The target was a bacterial RNase H type-1 domain-containing protein: MKARLSTDGGARGNPGPAAYGYVLEAEDGTVLDARGEAIGVATNNVAEYRALLAGLEKAVELGLGDVEVVSDSELLVKQMRGEYKIKNDALRELADQAERLEDRLGRVTYIAVRREHNELADRLVNEALDALSG

The starting design was a 93-residue minibinder: DDKEYFKLAEKAEDKDGFWEFVNKVQKAQRRVLMKNDDLSPEEQEKRFDKAREDIVKKMKFSENLKEVAKAYIKIEKKKIKKVLKGETNEDDQ

Here is the predicted structure of the unmutated complex.
Amino acid sequence: MKARLSTDGGARGNPGPAAYGYVLEAEDGTVLDARGEAIGVATNNVAEYRALLAGLEKAVELGLGDVEVVSDSELLVKQMRGEYKIKNDALRELADQAERLEDRLGRVTYIAVRREHNELADRLVNEALDALSG
Amino acid sequence: DDKEYFKLAEKAEDKDGFWEFVNKVQKAQRRVLMKNDDLSPEEQEKRFDKAREDIVKKMKFSENLKEVAKAYIKIEKKKIKKVLKGETNEDDQ
Repeated sequence: MKARLSTDGGARGNPGPAAYGYVLEAEDGTVLDARGEAIGVATNNVAEYRALLAGLEKAVELGLGDVEVVSDSELLVKQMRGEYKIKNDALRELADQAERLEDRLGRVTYIAVRREHNELADRLVNEALDALSG
Repeated sequence: DDKEYFKLAEKAEDKDGFWEFVNKVQKAQRRVLMKNDDLSPEEQEKRFDKAREDIVKKMKFSENLKEVAKAYIKIEKKKIKKVLKGETNEDDQ
């Protein structure tokens, strides 16, 4: 079964209080899962990768074998496609974890989209960050 | 811009075979890039070419899929050439 994993991550400050969001959808548009979660202090790029990891973990849990990852992070998409170098040690570790999850899924592809086409994942990030304000 | 990939996917009669090819190429390119930082740009490019070539040798291709795969490889070669020049290789954020 083919599924789409839309991911987003962000921080307030870079680094700063951070969160990720993802939406996992079946090919017919049925939402299989959607989640936003605060992750403590991190950079924007770490938050983007944490979204990827959380979404791929859920895809593994659901037994999915074909996942299209959609992200507005050109850096993450290009790094996971081998079109950008991964020099940052933290990001290399996260990418290695993502690769291990990919190996359990069979087929994973990465597509960059414009931010306006990733709004639900973005909303989940902002809601998680807003929940931290007290 | 990923519209090019969607346009290629539309041209593929064997869409499953196309996405399988894309997945294999993406994984192989990532591994080459991570392992060969200290080689010259020219030597790194040879490693990318070899990796894509090995995938083509292992997969069975219809004539249509061969055409679409060649177009995909052309796009990827152009992008990798930019990476090897350092034009798009930053992760400082």

The site combined a target helix ending in Met80 and Arg81, the loop from Gly82 to Asn88, an acidic helical face bearing Glu99, Glu102 and Asp103, and a strand from Arg107 to Val113. The binder met it mainly with helices 2 and 4 and its terminal loops. All structures and effects described here were computed rather than measured. Each mutant was compared with the parent sequence, meaning the best design up to that point.

D2Y, in the binder's N-terminal loop, moved predicted binding neither up nor down. Asp2 had formed a salt bridge with target Arg81, whereas tyrosine lay against Val77, Arg81, Ile111 and Ala112. The added packing may have made up for the lost charge pair. The substitution was not kept.

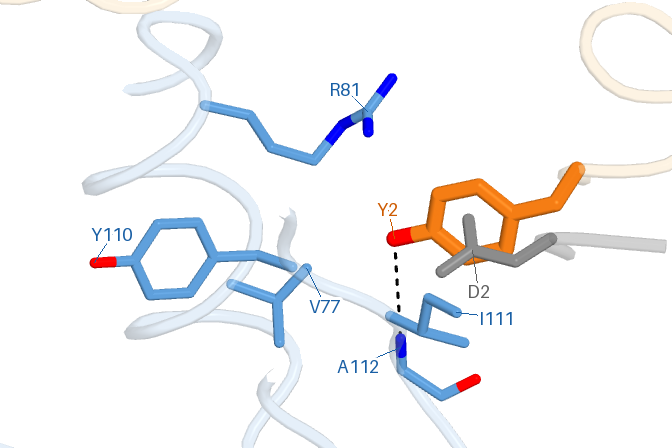
D2Y is shown with the old side chain in gray, the new one in orange, and target Val77, Arg81, Ile111 and Ala112 in blue. In every panel, a dashed line is a polar contact in that particular model; the description keeps to bonds found in a majority of the models.

The N89Y mutant, altered in the C-terminal loop, was expected to bind on par with the parent sequence. A hydrogen bond to the backbone of target Lys85 gave way to packing and a backbone hydrogen bond with Tyr84. The exchange appeared even, and Asn89 stayed.

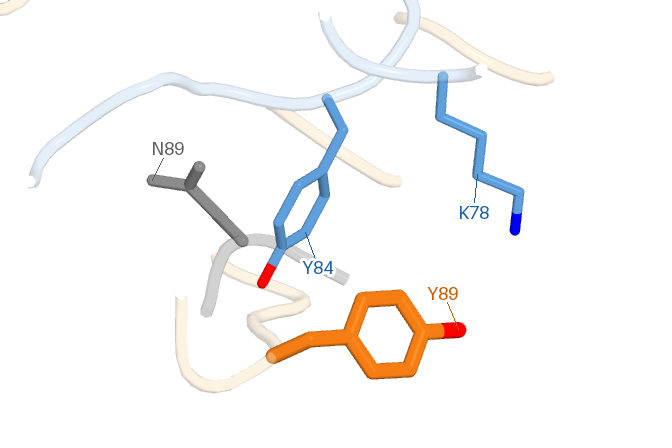
N89Y is shown near target Lys78 and Tyr84, with the old binder overlaid on the new pose.

With D2W and W19E together, the binder ranked alongside the parent sequence in predicted binding. Trp2 rested on target Ile111 and gave up the Arg81 salt bridge. In helix 2, Trp19 had leaned on target Arg107, while Glu19 paired with Lys2 but sat near the like-charged Asp66. Gains and losses may have cancelled, and neither substitution was retained.

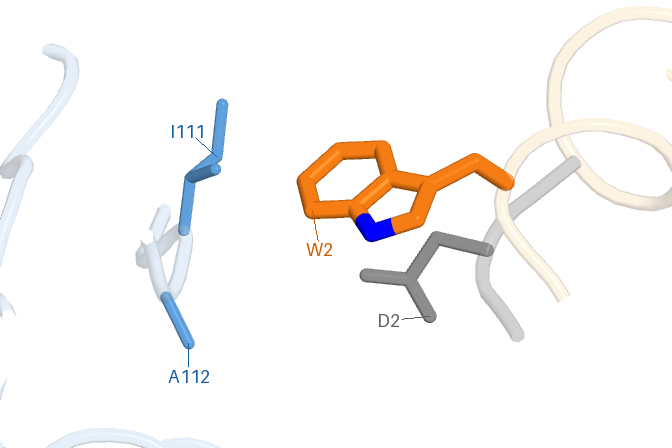
D2W is shown near target Ile111 and Ala112, with the old binder overlaid on the new pose.

V22Y, in helix 2, seemed to hurt predicted binding. Val22 had made no consistent contact with the target, and the mutant could not be placed reliably. A bulky ring might not fit there, but no dependable contacts were available to support that explanation. Valine remained.

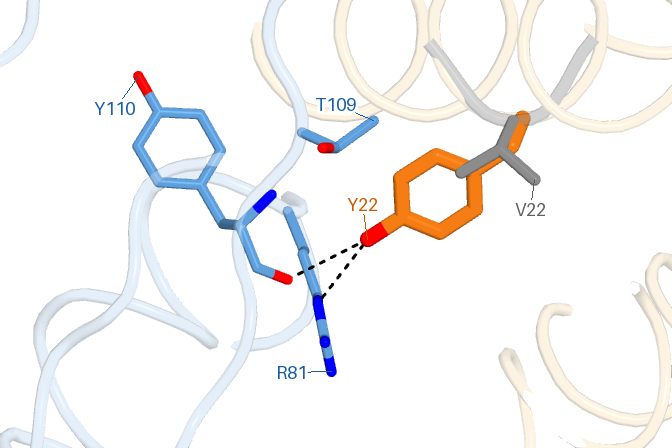
V22Y is shown with target Arg81, Thr109 and Tyr110.

Modelled binding after D91L, in the C-terminal loop, matched that of the parent sequence. Asp91 had hydrogen-bonded to target Gln79 and the backbone of Lys87 and Asn88. Leucine, whose side chain cannot make such bonds, settled against target Tyr84. The polar network thus looked replaceable, though the substitution was not adopted.

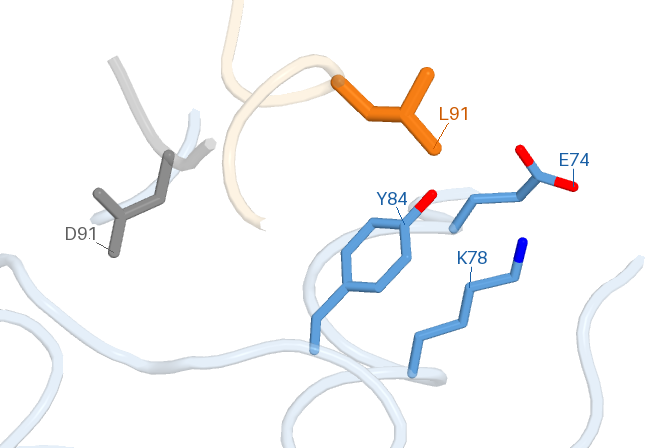
D91L is shown near target Glu74, Lys78 and Tyr84, with the old binder superimposed on the new pose.

With E76Q and E90Y in place, the binder was predicted to bind far better. In helix 4, Glu76 had sat close to target Glu83, acid against acid. Glutamine, similar in size but uncharged, hydrogen-bonded to Glu83 and packed against it. In the C-terminal loop, Glu90 had lacked a stable partner, and Tyr90 only grazed target Tyr84 and Lys87. Binder Gln29 and Met34 also gained packing on target Gly82 and Arg92, respectively. This mutant alone could not divide the credit, and both substitutions entered the parent sequence.

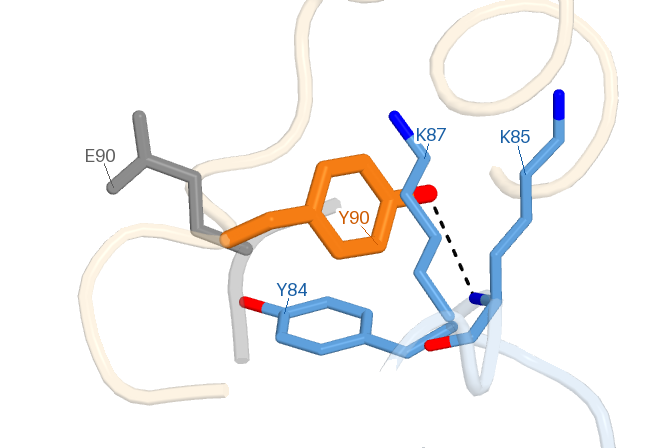
E90Y is shown with target Tyr84, Lys85 and Lys87.

The reversion Y90E left computed binding about where it was. The restored glutamate only brushed target Asn45 and Leu75, so neither side chain was closely engaged. Because this mutant differed from the start only by E76Q, it assigned the large gain to that substitution, probably through replacing repulsion at target Glu83 with a hydrogen bond. The parent sequence kept Tyr90.

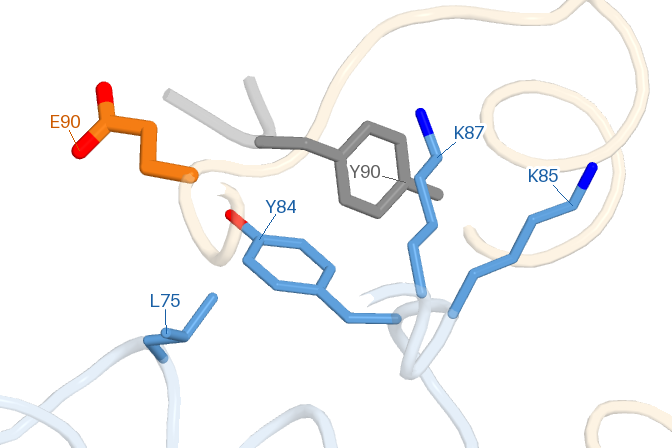
Y90E is shown with target Leu75, Tyr84, Lys85 and Lys87.

The N23S mutant, changed in helix 2, was expected to bind more strongly than the parent sequence. Asparagine and serine both packed against target Arg107 and hydrogen-bonded to the backbone of Val108, so the contacts did not explain the gain. Perhaps the shorter side chain fitted more easily against the strand. Ser23 was carried forward.

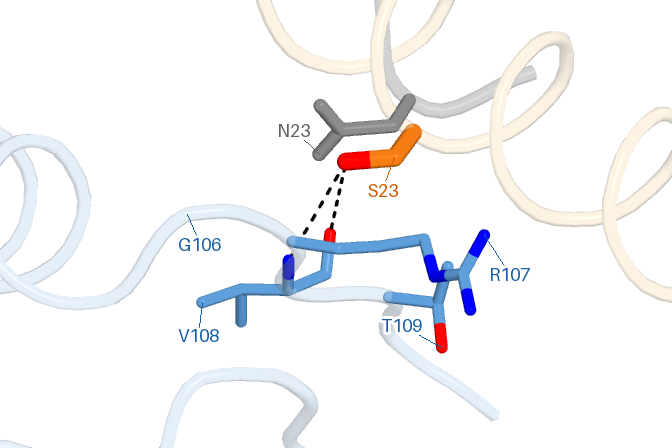
N23S is shown with target Gly106, Arg107, Val108 and Thr109.

With D1A, at the N-terminus, the binder's predicted affinity ranked level with that of the parent sequence. Asp1 had held no lasting contact, and alanine merely skimmed target Glu74 and Ala112. There was apparently little to lose or gain, and Asp1 stayed.

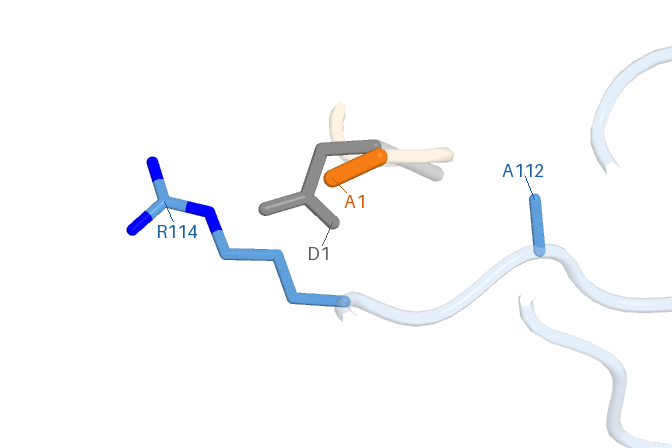
D1A is shown with target Ala112 and Arg114.

F6Q, in helix 1, seemed not to matter for modelled binding. Phe6 had made a hydrophobic contact with target Ile111, which glutamine lost, while binder Asp1 picked up a salt bridge with target Lys78. Either the ring contributed little or the new pair compensated. Phe6 was retained.

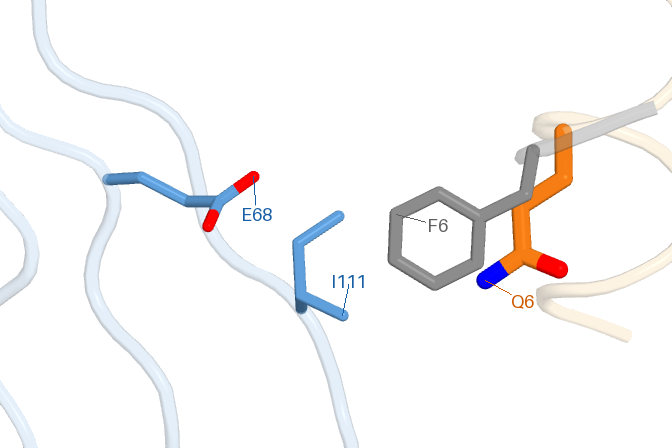
F6Q is shown with target Glu68 and Ile111.

Predicted binding after E20A, in helix 2, was comparable to that of the parent sequence. Alanine gave up a salt bridge with target Arg107 but still touched that residue. Salt bridges often yield little net energy, because their charges also interact well with water, and that may have applied here. Glu20 stayed.

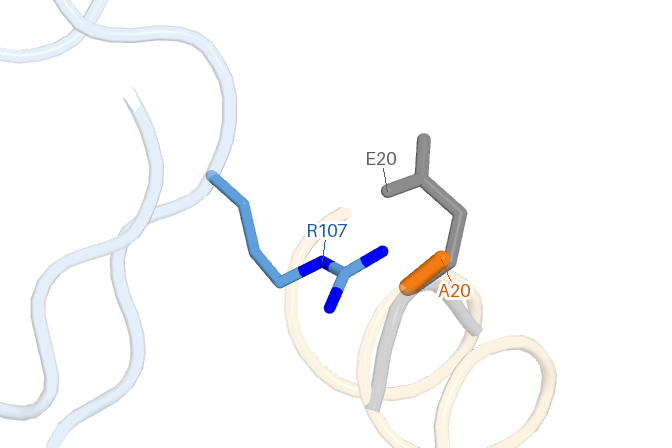
E20A is shown with target Arg107.

With Y5G in helix 1, the binder was predicted to hold the target about equally well. Tyr5 had rested on target Arg81 and hydrogen-bonded to Glu83, and glycine did neither. Losing the whole side chain without a clear penalty suggested that these contacts were peripheral. The parent sequence was unchanged.

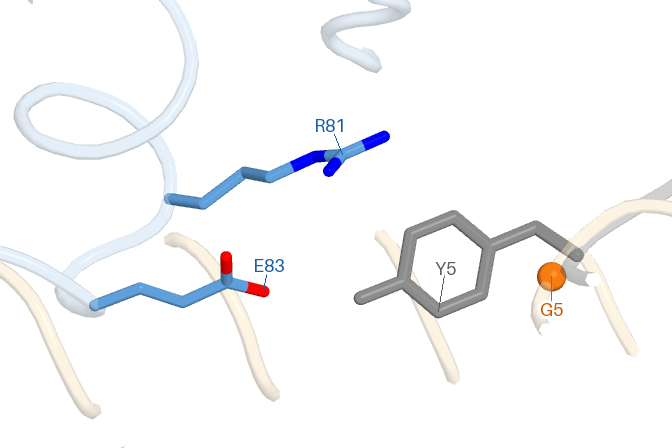
Y5G is shown with target Arg81 and Glu83.

R30Y, in helix 2, produced no clear shift in computed binding. Arg30 had packed against target Met80, hydrogen-bonded to its backbone, and formed salt bridges with Glu99 and Glu102. Tyrosine preserved the Met80 packing, lay against Ala95 and Glu99, and hydrogen-bonded to Asp96 and the nearby backbone. Binder Lys27 meanwhile took over the salt bridges. Another large side chain could apparently serve here, perhaps because a neighbour supplied the charge. Arg30 was kept.

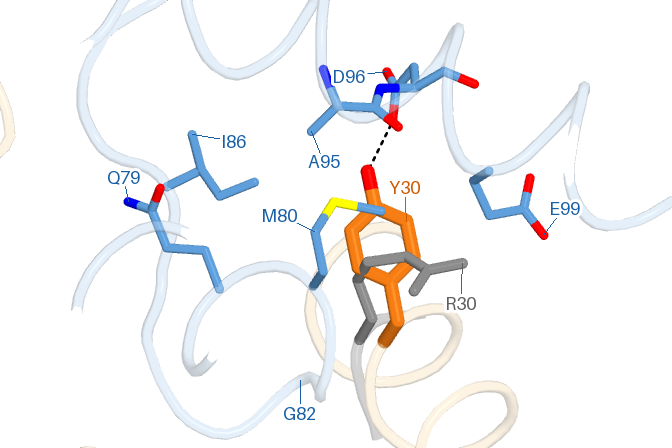
R30Y is shown with target residues including Met80, Ala95, Asp96 and Glu99.

The W19R mutant was expected to show stronger binding than the parent sequence. Trp19, in helix 2, had lain against target Arg107 and Ile111. Arginine instead formed a salt bridge with Asp66 and packed against Lys2, despite the like charges of Lys2 and Arg107. Binder Tyr5 and Val22 gained packing on target Ile111 and Thr109, respectively. Pairing with Asp66, which the earlier Glu19 could not do, may have supplied the advantage. Yet the mutant carrying that glutamate had been no worse, so charge was probably only part of the explanation. Arg19 joined the parent sequence.

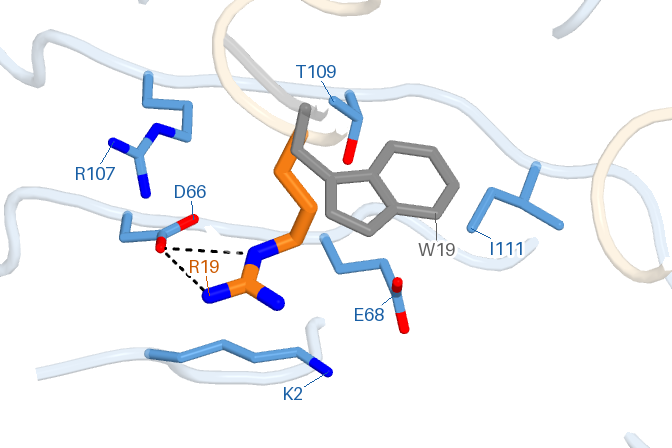
W19R is shown with target residues including Lys2, Asp66, Arg107 and Ile111.

With D16L and R30G, both in helix 2, the binder ranked far below the parent sequence in predicted binding. Leu16 exchanged a salt bridge with target Arg107 for packing and removed a like charge near Asp66. Gly30 lost the hold on target Met80, Glu99 and Glu102, scarcely reaching Arg81 and Gly82. Glycine also tends to destabilize helices, which made position 30 a plausible cause, but neither substitution was tested alone. Both were dropped.

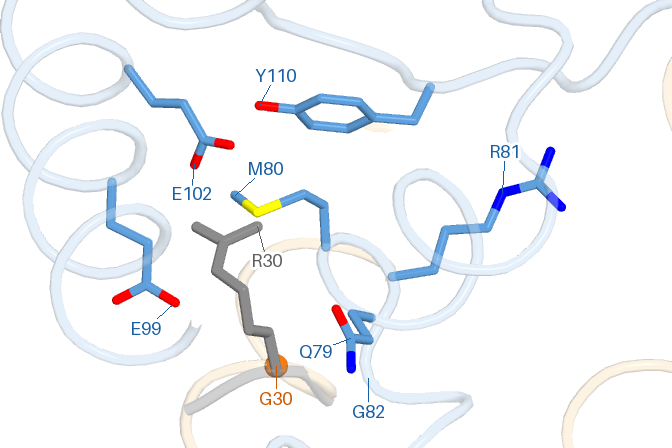
R30G is shown with target residues including Met80, Arg81, Gly82, Glu99 and Glu102.

I80V, in helix 4, appeared to make no difference to predicted binding. Ile80 had made only glancing contact with target Gly82 and Glu83, and valine still brushed Gly82. Trimming so marginal a contact presumably cost little, and Ile80 stayed.

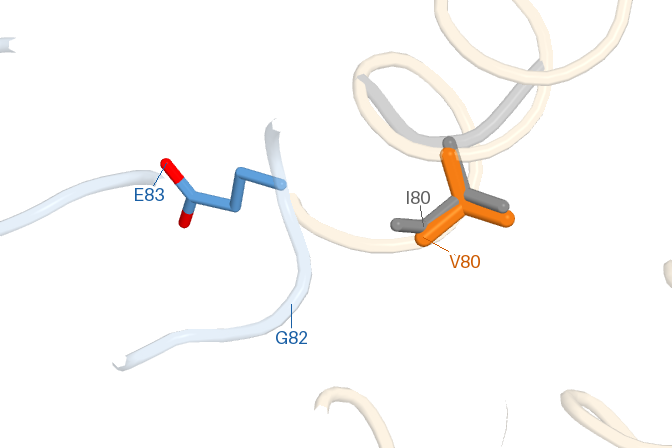
I80V is shown with target Gly82 and Glu83.

The best design overall carried W19R, N23S, E76Q and E90Y. Its interface was modelled with confidence, and it was predicted to bind far better than the start.

Its sequence was: DDKEYFKLAEKAEDKDGFREFVSKVQKAQRRVLMKNDDLSPEEQEKRFDKAREDIVKKMKFSENLKEVAKAYIKIQKKKIKKVLKGETNYDDQ

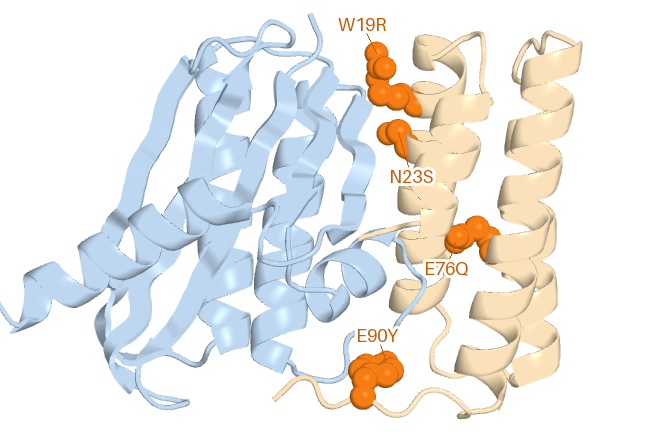
The final complex is shown with the target in pale blue, the binder in pale orange, and the side chains that differ from the start as orange spheres.

Against this target, the predictions most clearly favored a neutral hydrogen-bonding side chain at binder position 76, opposite target Glu83. Along helix 2 they favored a small polar serine at 23, against the backbone of target Val108, and arginine at 19, within reach of target Asp66. Position 30 accepted arginine or tyrosine, both large enough to reach target Met80, with basic binder residues facing the target's acidic helix in either case. Binder positions 1, 2, 5, 6, 20, 80, 89, 90 and 91 were indifferent to the substitutions tried. The predictions argued against an acid at 76, tyrosine at 22, and the combination of leucine at 16 with glycine at 30.